The target is the bacterial mRNA interferase YoeB: MVVEISRKFTKQYDKAPLVIRLSFQNRLRIFKEAPYAPILQNHWLKGEWLGHRSINITGDWRAIYFHIDEQRVVFRAIGTHSQLYNK

The starting antibody Fv, with its heavy (HC) and light (LC) chains each numbered sequentially: VH: EVQLVESGAEVKKPGSSVKVSCKASGYTPKNYLDHWVRQAPGQGLEWMGGIMNPYGPPYYAQKFQGRVTITADESTSTAYMELSSLRSEDTAVYYCARITEETGTAIDVWGQGTTVTVSS VL: QSALTQPASVSGSLGQSVTISCTGTSSDTEGMDYVSWYQQHPGKAPNLMIYENKRASGVSNRFSGSKSGNTASLTISGLQAEDEADYYCSSMGPAVFIVFGGGTKLTVL

Predicted complex (target, then binder):
């Protein structure tokens, strides 16, 4: 799995607490090897995130991505459940 | 509700190209997935490719990689599928199809289908 | 070839129930959470019946979906003549891929 990071994701990531940034790096390592590992709770999103998927980081933090092709993904956003879905 | 209206039937010679249009009318959501599905006579449904509007590039089934081009023109609410190097086995009904927020994961709007006949 | 396997045909009598199966690979259990079912009458576009085991808008409660492991099922109760059609299952995979089953012809006796 080839991973790309959007500018929006980078801005959100840089504002996240250190524990979240470190946890995301661990989740990303797992994602690259086993994108559907149970700990990730990887699933399709609906509504404003139609066509995107979510992985769990820790607590209520999520990372949102979409596929460019079968082997390439773009991480689009990172945030709490409220920040990403309750707008 | 969204309706998808496709361009009319086409008769093509082997080796040529066909470009089918799919115009959406009614409510147009900010995000939607457009897909192209074909059905040869007496056969099942076959996914050709899709596009996630507005974020993603088009995505193609491996079988059609290199022969199919999917585009969209948001200003006219029209999607296009172009299939090149046509062969007789490309004779089929071509459907545009949309996944909307109503279902999020399933095609909830289908075009009426465009019959493309490839013959010499 | 489809990664989703359906029987080629099923039949049932008026007023009875039938079940159409759709089986993915054993490694595709998450994909089976996103199975949808389409009905297609001759000469017509497919029509969404069931998605994620929910009925699409306007679909009779005689149609229901279920999932067990890597198998999804469409059940049609109280069979009527108009239920005679082709039925396709479909899964939305990890990318924006769509996979269709081979289709099942339902004959109402």
């Amino acid at each position: 799995m080839v991973v790309e990071i959007s500018r929006k994701f980078t801005k959100q990531y840089d504002k996240a607490p250190l524990v979240i940034r470190l946890s995301f790096q661990n989740r990303l390592r797992i994602f690259k090897e086993a994108p559907y590992a149970p700990i990730l709770q990887n699933h399709w999103l609906k509504g404003e995130w139609l066509g995107h998927r979510s992985i769990n980081i820790t607590g209520d933090w999520r990372a949102i991505y979409f596929h460019i092709d079968e082997q390439r993904v773009v991480f689009r956003a990172i945030g709490t459940h409220s920040q990403l879905y309750n707008k | 509700e969204v309706q998808l209206v496709e361009s009319g039937a086409e008769v093509k010679k082997p080796g040529s190209s066909v470009k089918v249009s799919c115009k959406a009318s009614g409510y147009t959501p900010k995000n939607y997935l457009d897909h192209w599905v074909r059905q040869a006579p007496g056969q099942g449904l076959e996914w050709m490719g899709g596009i996630m509007n507005p974020y993603g590039p088009p995505y193609y089934a491996q079988k059609f990689q290199g022969r199919v081009t999917i585009t969209a023109d948001e200003s006219t609410s029209t999607a296009y599928m172009e299939l090149s190097s046509l062969r007789s086995e490309d004779t089929a009904v071509y459907y545009c199809a949309r996944i909307t927020e109503e279902t999020g994961t399933a095609i909830d709007v289908w075009g009426q289908g465009t019959t493309v006949t490839v013959s010499s | 070839q489809s990664a989703l396997t359906q029987p080629a045909s099923v039949s049932g009598s008026l007023g009875q129930s039938v079940t159409i199966s759709c089986t993915g690979t054993s490694s595709d259990t998450e994909g089976m959470d996103y199975v949808s079912w389409y009905q297609q009458h001759p000469g017509k576009a497919p029509n969404l019946m069931i998605y994620e085991n929910k009925r699409a808008s306007g679909v009779s409660n005689r149609f229901s979906g279920s999932k067990s492991g890597n198998t999804a099922s469409l059940t049609i109760s109280g069979l009527q003549a108009e239920d005679e059609a082709d039925y396709y299952c479909s899964s939305m995979g990890p990318a924006v891929f769509i996979v269709f089953g081979g289709g099942t012809k339902l004959t109402v006796l």

All structures and binding effects described here are computed predictions, not measurements.

Trial 1 is HC Pro57Ile, at a CDR-H2 proline that rests against YoeB Ile68. The edit is predicted to stabilize the complex, and this variant becomes the current lead. Isoleucine lies against YoeB Phe66 instead, and its branched hydrocarbon side chain probably fits this hydrophobic stretch of strand better.

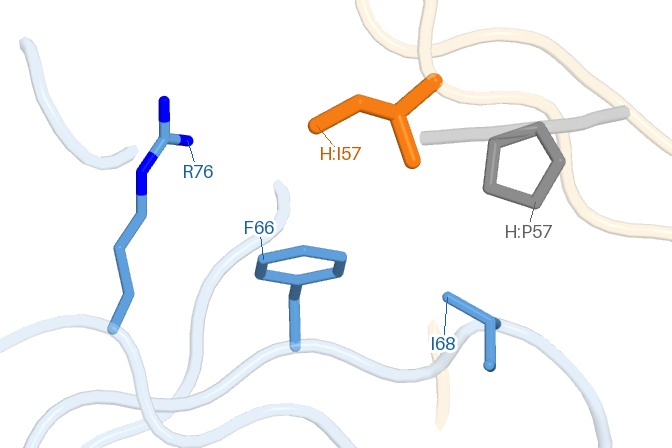
HC Pro57Ile, with the old side chain gray, the new one orange, and YoeB Phe66, Ile68 and Arg76 blue. In every panel, a dashed line is a polar contact in that particular model; the description keeps to bonds found in a majority of the models.

Trial 2, LC Thr29Val, changes a CDR-L1 residue that has no lasting contact with the target. Predicted affinity is about the same, so the edit is left out. Valine is similar in size and does not engage YoeB either.

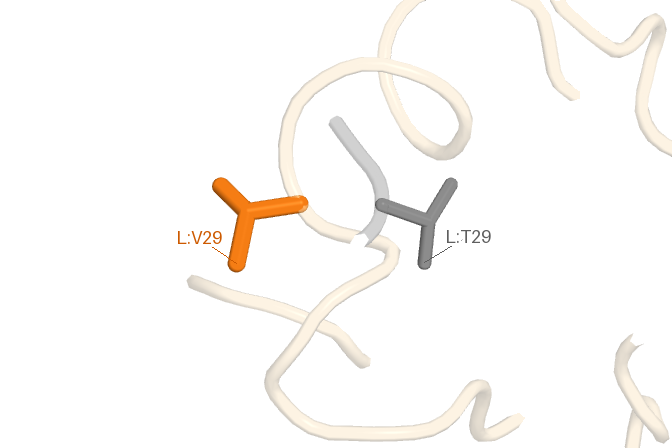
LC Thr29Val, with the old binder laid onto the new pose and no YoeB residue near enough to draw.

In trial 3, LC Pro94Gln replaces a CDR-L3 proline that touches YoeB Tyr36 and hydrogen-bonds through its backbone to Tyr36 and His67. The variant matches the current lead in silico and is set aside. Glutamine keeps the Tyr36 packing and the His67 bond, suggesting that the proline ring is dispensable.

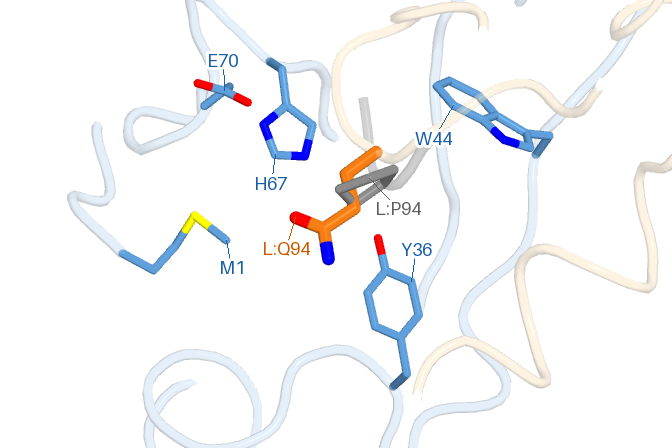
LC Pro94Gln beside YoeB Tyr36, Trp44, His67 and Glu70.

Trial 4 makes LC Ala95Asp, where alanine sits against YoeB His67. This is predicted to destabilize the complex severely and is rejected. No reliable pose emerges, but a carboxylate here may be costly to bury and repelled by nearby YoeB Glu70.

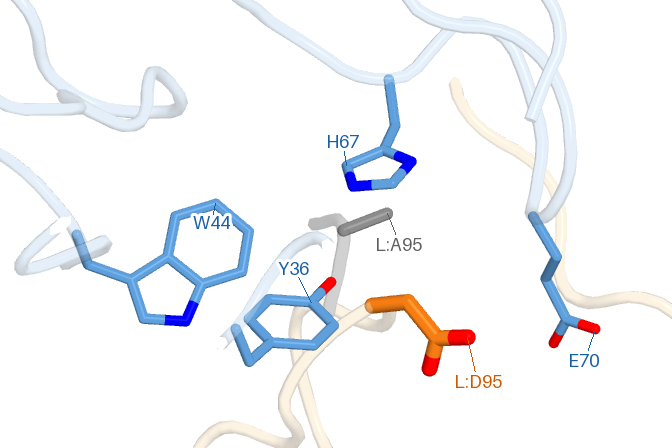
LC Ala95Asp with YoeB Tyr36, Trp44, His67 and Glu70.

Trial 5, HC Asn31Pro, alters a CDR-H1 asparagine that only grazes YoeB Gly47, Glu48 and Leu50. Expected affinity hardly moves, and asparagine stays. Proline packs against Glu48 and Leu50, and the LC Pro94 backbone gains a hydrogen bond to YoeB Arg53, yet these contacts bring no evident benefit.

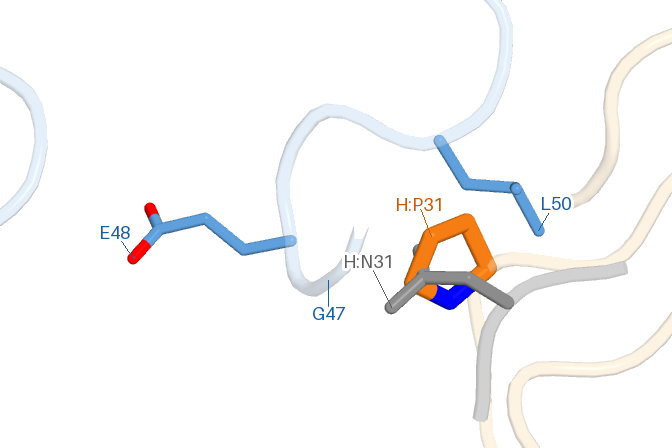
HC Asn31Pro next to YoeB Gly47, Glu48 and Leu50.

Trial 6 combines HC Tyr55Thr + HC Tyr59Val + LC Tyr34His. These tyrosines lie against YoeB Arg76, His67 and Trp44, respectively. The combination underperforms in silico and is dropped. All three replacements only skim the target, and LC Ala95 loses its contact with YoeB His67. Smaller side chains probably leave gaps, though no single edit can be blamed.

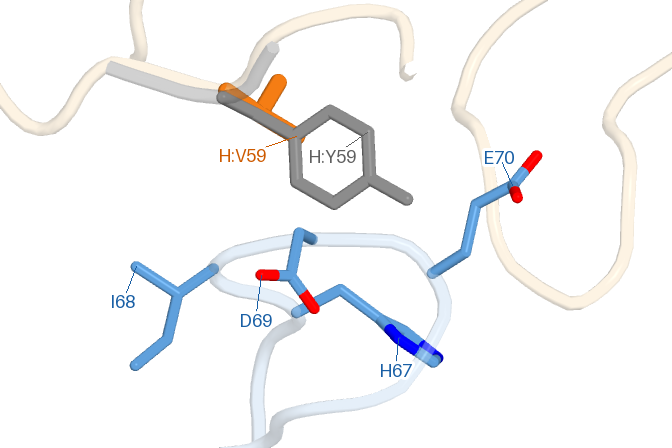
HC Tyr59Val with YoeB His67, Ile68, Asp69 and Glu70.

Trial 7 is HC Leu33Tyr + HC Thr103Ser + LC Ala95Arg. On YoeB, the leucine contacts Leu50 and Gly51, the threonine brushes Lys46, and the alanine meets His67. Together the edits are expected to reduce affinity, and none is kept. The variant cannot be placed with confidence, so crowding by the larger tyrosine or arginine is only a guess.

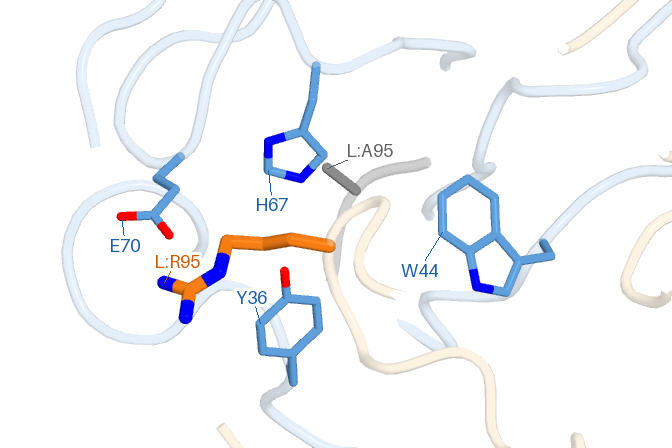
LC Ala95Arg among YoeB Tyr36, Trp44, His67 and Glu70.

Trial 8, HC Leu33Asp, changes only the leucine that covers YoeB Leu50 and Gly51. It underperforms the current lead by a wide margin in silico and is discarded. The pose is too uncertain to give contacts, but a charge beside this nonpolar patch would probably shed water without finding a partner.

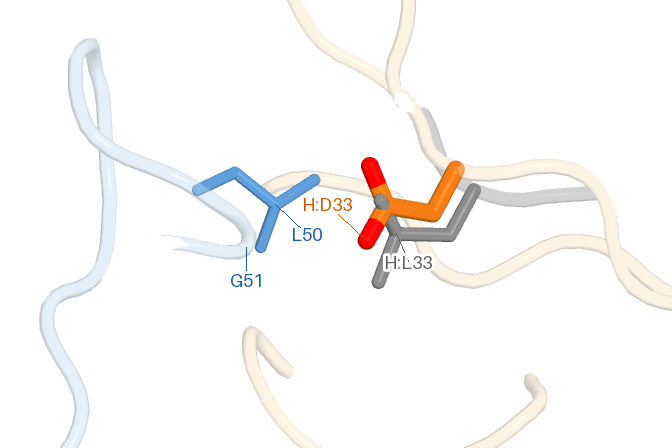
HC Leu33Asp beside YoeB Leu50 and Gly51.

In trial 9, LC Phe97Arg replaces a CDR-L3 ring that scarcely reaches YoeB Glu70. The edit is expected to enhance affinity greatly and joins the current lead. Arginine lies along Glu70 and forms a salt bridge with it, while HC Tyr55 gains packing with YoeB His52 and LC Pro94 with YoeB His67. Giving the acidic loop residue a positive partner is the likely reason for the gain.

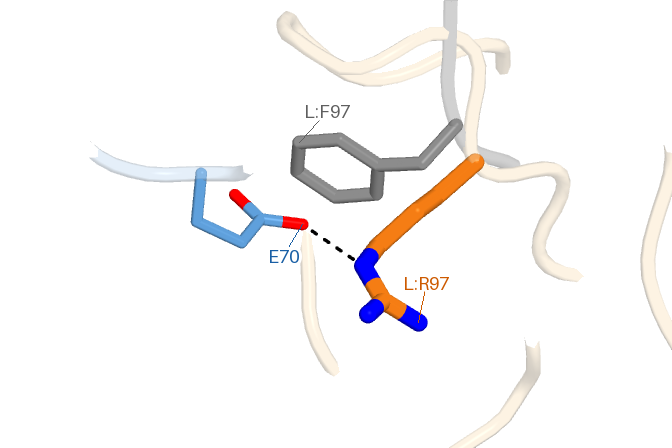
LC Phe97Arg with YoeB Glu70.

Trial 10 is HC Leu33Gly, removing a side chain that rests on YoeB Leu50. Predicted stability is essentially unchanged, and leucine is retained. Glycine hardly reaches Leu50, but HC Met52 shifts onto it from YoeB Gly51 and may compensate. The penalty for aspartate in trial 8 therefore seems to reflect what was added more than the loss of leucine.

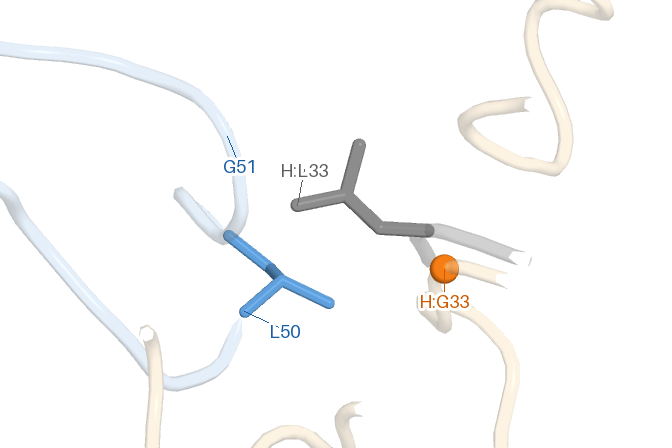
HC Leu33Gly near YoeB Leu50 and Gly51.

Trial 11 joins HC Glu101Ser + HC Gly104Gln + LC Gly93Trp. The glutamate packs against YoeB Gly47, and their backbones share a hydrogen bond. HC Gly104 lightly touches YoeB Leu45, Lys46 and Leu50, and LC Gly93 grazes YoeB Trp44. The set is predicted to destabilize the complex strongly and is rejected. Glutamine now contacts Lys46 and Leu50 and tryptophan meets Trp44, but the Gly47 bond disappears. So do the hydrogen bond from HC Tyr59 to YoeB His67 and the salt bridge from LC Glu30 to YoeB Arg53. Bulk at the two glycines may push these polar pairs out of alignment, although the edits are not tested separately.

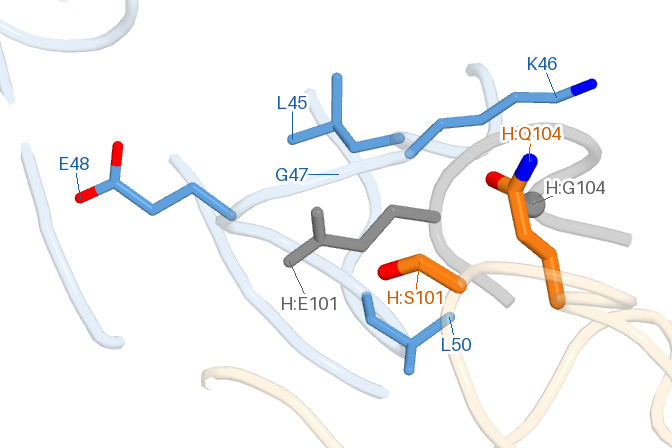
HC Glu101Ser + HC Gly104Gln with YoeB Leu45, Lys46, Gly47, Glu48 and Leu50.

Trial 12 makes HC Tyr55Ser + LC Tyr34Ile + LC Pro94Tyr. HC Tyr55 touches YoeB His52 and hydrogen-bonds to Arg76, LC Tyr34 packs against YoeB Trp44 and bonds to its backbone, and LC Pro94 touches and bonds to YoeB His67. Affinity is expected to fall sharply, so the current lead stands. Serine loses steady contact, isoleucine only brushes Trp44, and the new tyrosine meets His67 without the bond. The LC Glu30 salt bridge also breaks. These losses probably add up.

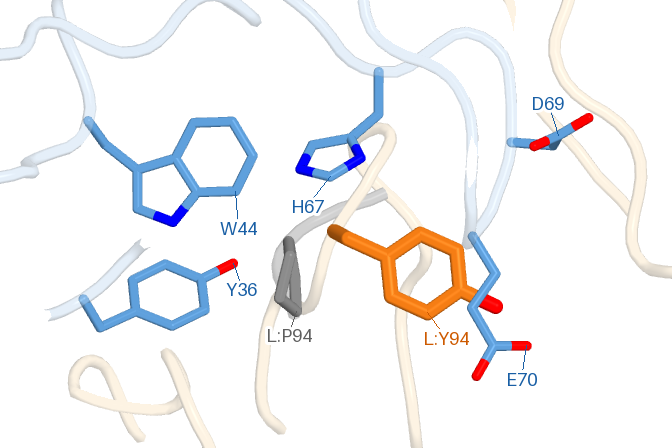
LC Pro94Tyr amid YoeB Tyr36, Trp44, His67, Asp69 and Glu70.

Trial 13, LC Glu52Gln, changes a CDR-L2 glutamate that forms a salt bridge with YoeB Lys46. The edit is expected to reduce affinity and is not adopted. Glutamine makes no lasting contact despite its similar shape, which points to the charge as the useful feature.

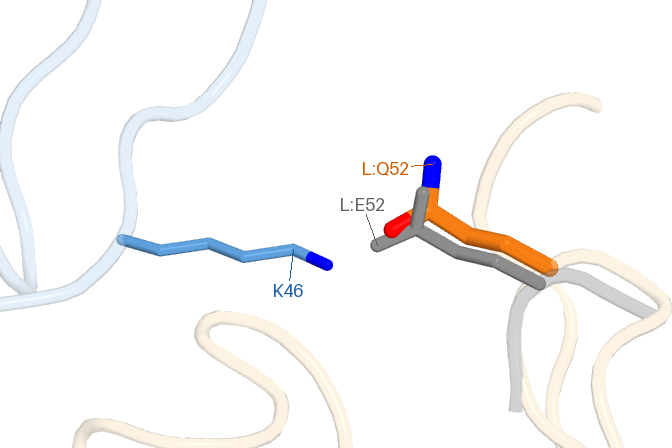
LC Glu52Gln with YoeB Lys46.

In trial 14, LC Ala95Gly trims an alanine now nestled against YoeB His67, Asp69 and Glu70. The variant underperforms in silico, and alanine stays. Glycine makes only glancing contact with YoeB Trp44 and His67. The methyl group probably fills a small space and may also steady the loop.

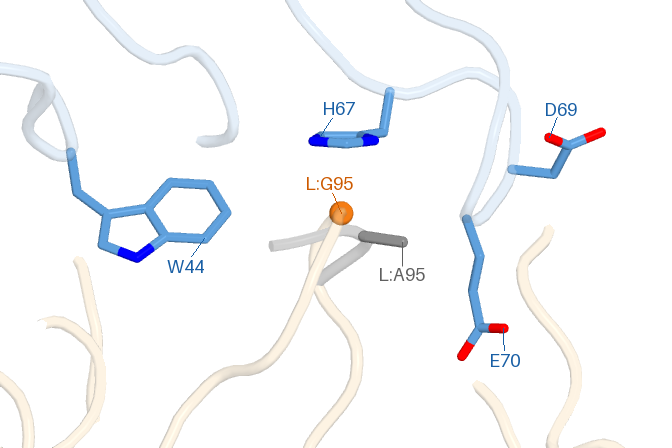
LC Ala95Gly beside YoeB Trp44, His67, Asp69 and Glu70.

Trial 15 is HC Tyr59Ile, at the tyrosine that hydrogen-bonds to the backbone of YoeB His67. It is predicted to destabilize the complex and is dropped. Isoleucine touches YoeB Asp69 instead, and LC Ala95 loses contact with YoeB Glu70. Like valine in trial 6, isoleucine lacks the reach and hydroxyl that this site appears to favor.

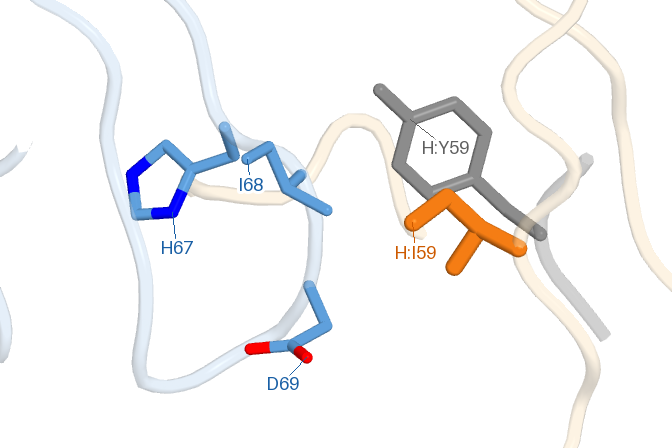
HC Tyr59Ile with YoeB His67, Ile68 and Asp69.

Trial 16 combines HC Met52Leu + HC Tyr55Met + HC Ile57Met in CDR-H2. On YoeB, the original methionine contacts Gly51 and Phe66, the tyrosine engages His52 and Arg76, and the isoleucine rests on Phe66. In silico the trio underperforms the current lead, which stays. HC Leu52 only skims the target, HC Met55 meets YoeB Phe66, and HC Met57 moves to YoeB Ile68. Looser packing and the lost Arg76 hydrogen bond may both contribute.

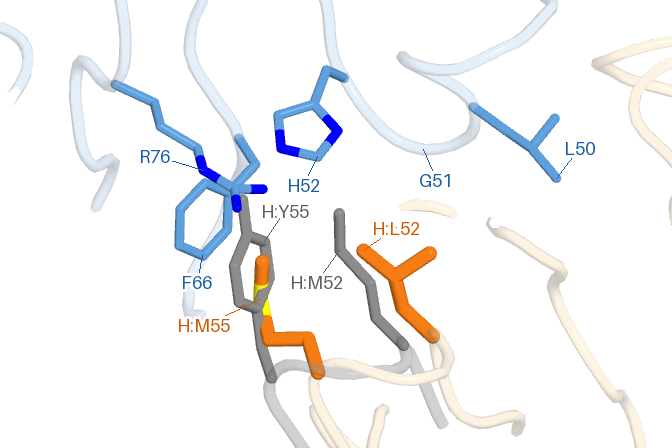
HC Met52Leu + HC Tyr55Met near YoeB Leu50, Gly51, His52, Phe66 and Arg76.

Trial 17, LC Glu30Phe, replaces a glutamate that touches YoeB Tyr36 and pairs with Arg53. No clear change in affinity is expected, and glutamate is kept. The ring contacts YoeB Tyr36, Asn42, His43, Trp44 and Arg53, while LC Ala95 loses packing with YoeB His67 and Glu70. The broader contact seems only to offset this loss and the missing salt bridge.

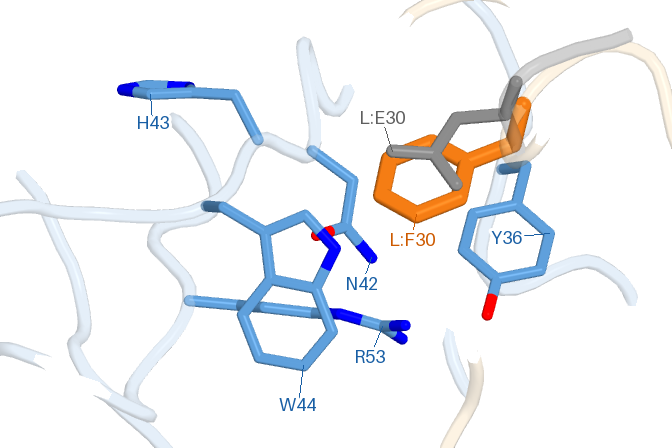
LC Glu30Phe among YoeB Tyr36, Asn42, His43, Trp44 and Arg53.

Trial 18 is HC Asn31Phe + HC Pro54Ile + LC Thr29Val. The asparagine hydrogen-bonds to the backbone of YoeB Glu48 and touches Leu50, while the other two have no steady target contact. The combination outperforms the current lead in silico and replaces it. Phenylalanine lies against Glu48 and Leu50, and the other new residues remain out of contact. The ring may cover this loop better, but proline reaches the same residues without benefit in trial 5, and HC Ile54 could act indirectly. No edit can be credited alone.

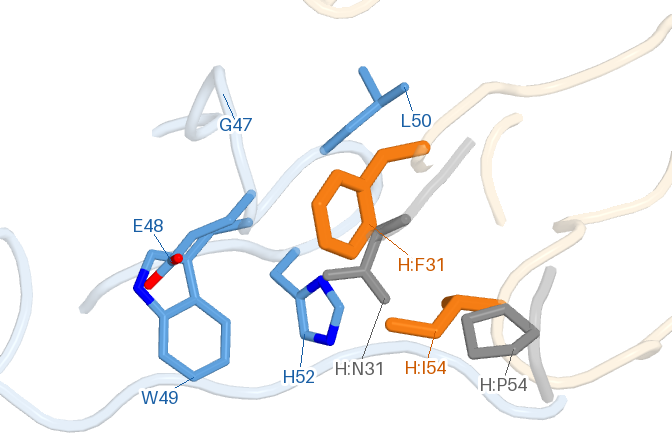
HC Asn31Phe + HC Pro54Ile with YoeB Gly47, Glu48, Trp49, Leu50 and His52.

The best design overall carries HC Asn31Phe + HC Pro54Ile + HC Pro57Ile + LC Thr29Val + LC Phe97Arg. It has a confidently modelled interface and far outperforms the start in silico: VH: EVQLVESGAEVKKPGSSVKVSCKASGYTPKFYLDHWVRQAPGQGLEWMGGIMNIYGIPYYAQKFQGRVTITADESTSTAYMELSSLRSEDTAVYYCARITEETGTAIDVWGQGTTVTVSS VL: QSALTQPASVSGSLGQSVTISCTGTSSDVEGMDYVSWYQQHPGKAPNLMIYENKRASGVSNRFSGSKSGNTASLTISGLQAEDEADYYCSSMGPAVRIVFGGGTKLTVL

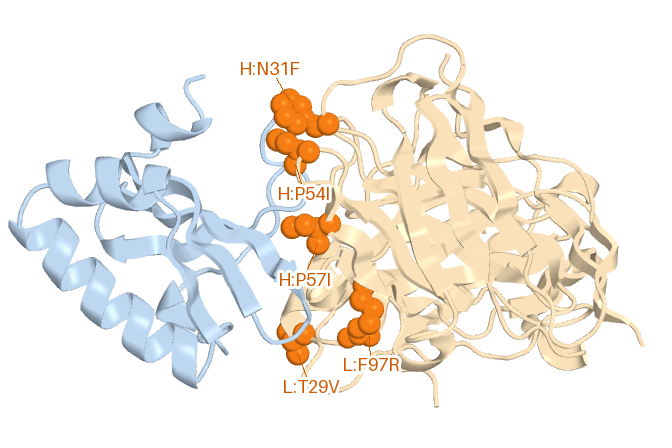
The whole final complex, with YoeB pale blue, the binder pale orange and side chains that differ from the start as orange spheres.

The predictions favor a binder that pairs YoeB's charges, with LC Arg97 facing Glu70 and LC Glu52 facing Lys46. Opposite YoeB Arg53, LC position 30 accepts either glutamate or phenylalanine. They also favor hydrophobic HC Ile57 on YoeB Phe66, a hydrogen-bonding tyrosine at HC 59 for the YoeB His67 backbone, and a small alanine at LC 95. Support for aromatic rings at LC 34 on YoeB Trp44, HC 55 by YoeB His52 and HC 31 over YoeB Leu50 comes only from combined edits.

The models disfavor aspartate at HC 33 or LC 95, glycine at LC 95, and loss of the LC Glu52 charge. Sets of edits that shrink the interface tyrosines, or enlarge HC Gly104 and LC Gly93, also fare poorly. Extra packing is no assurance of higher predicted affinity, especially when it costs an existing salt bridge or hydrogen bond.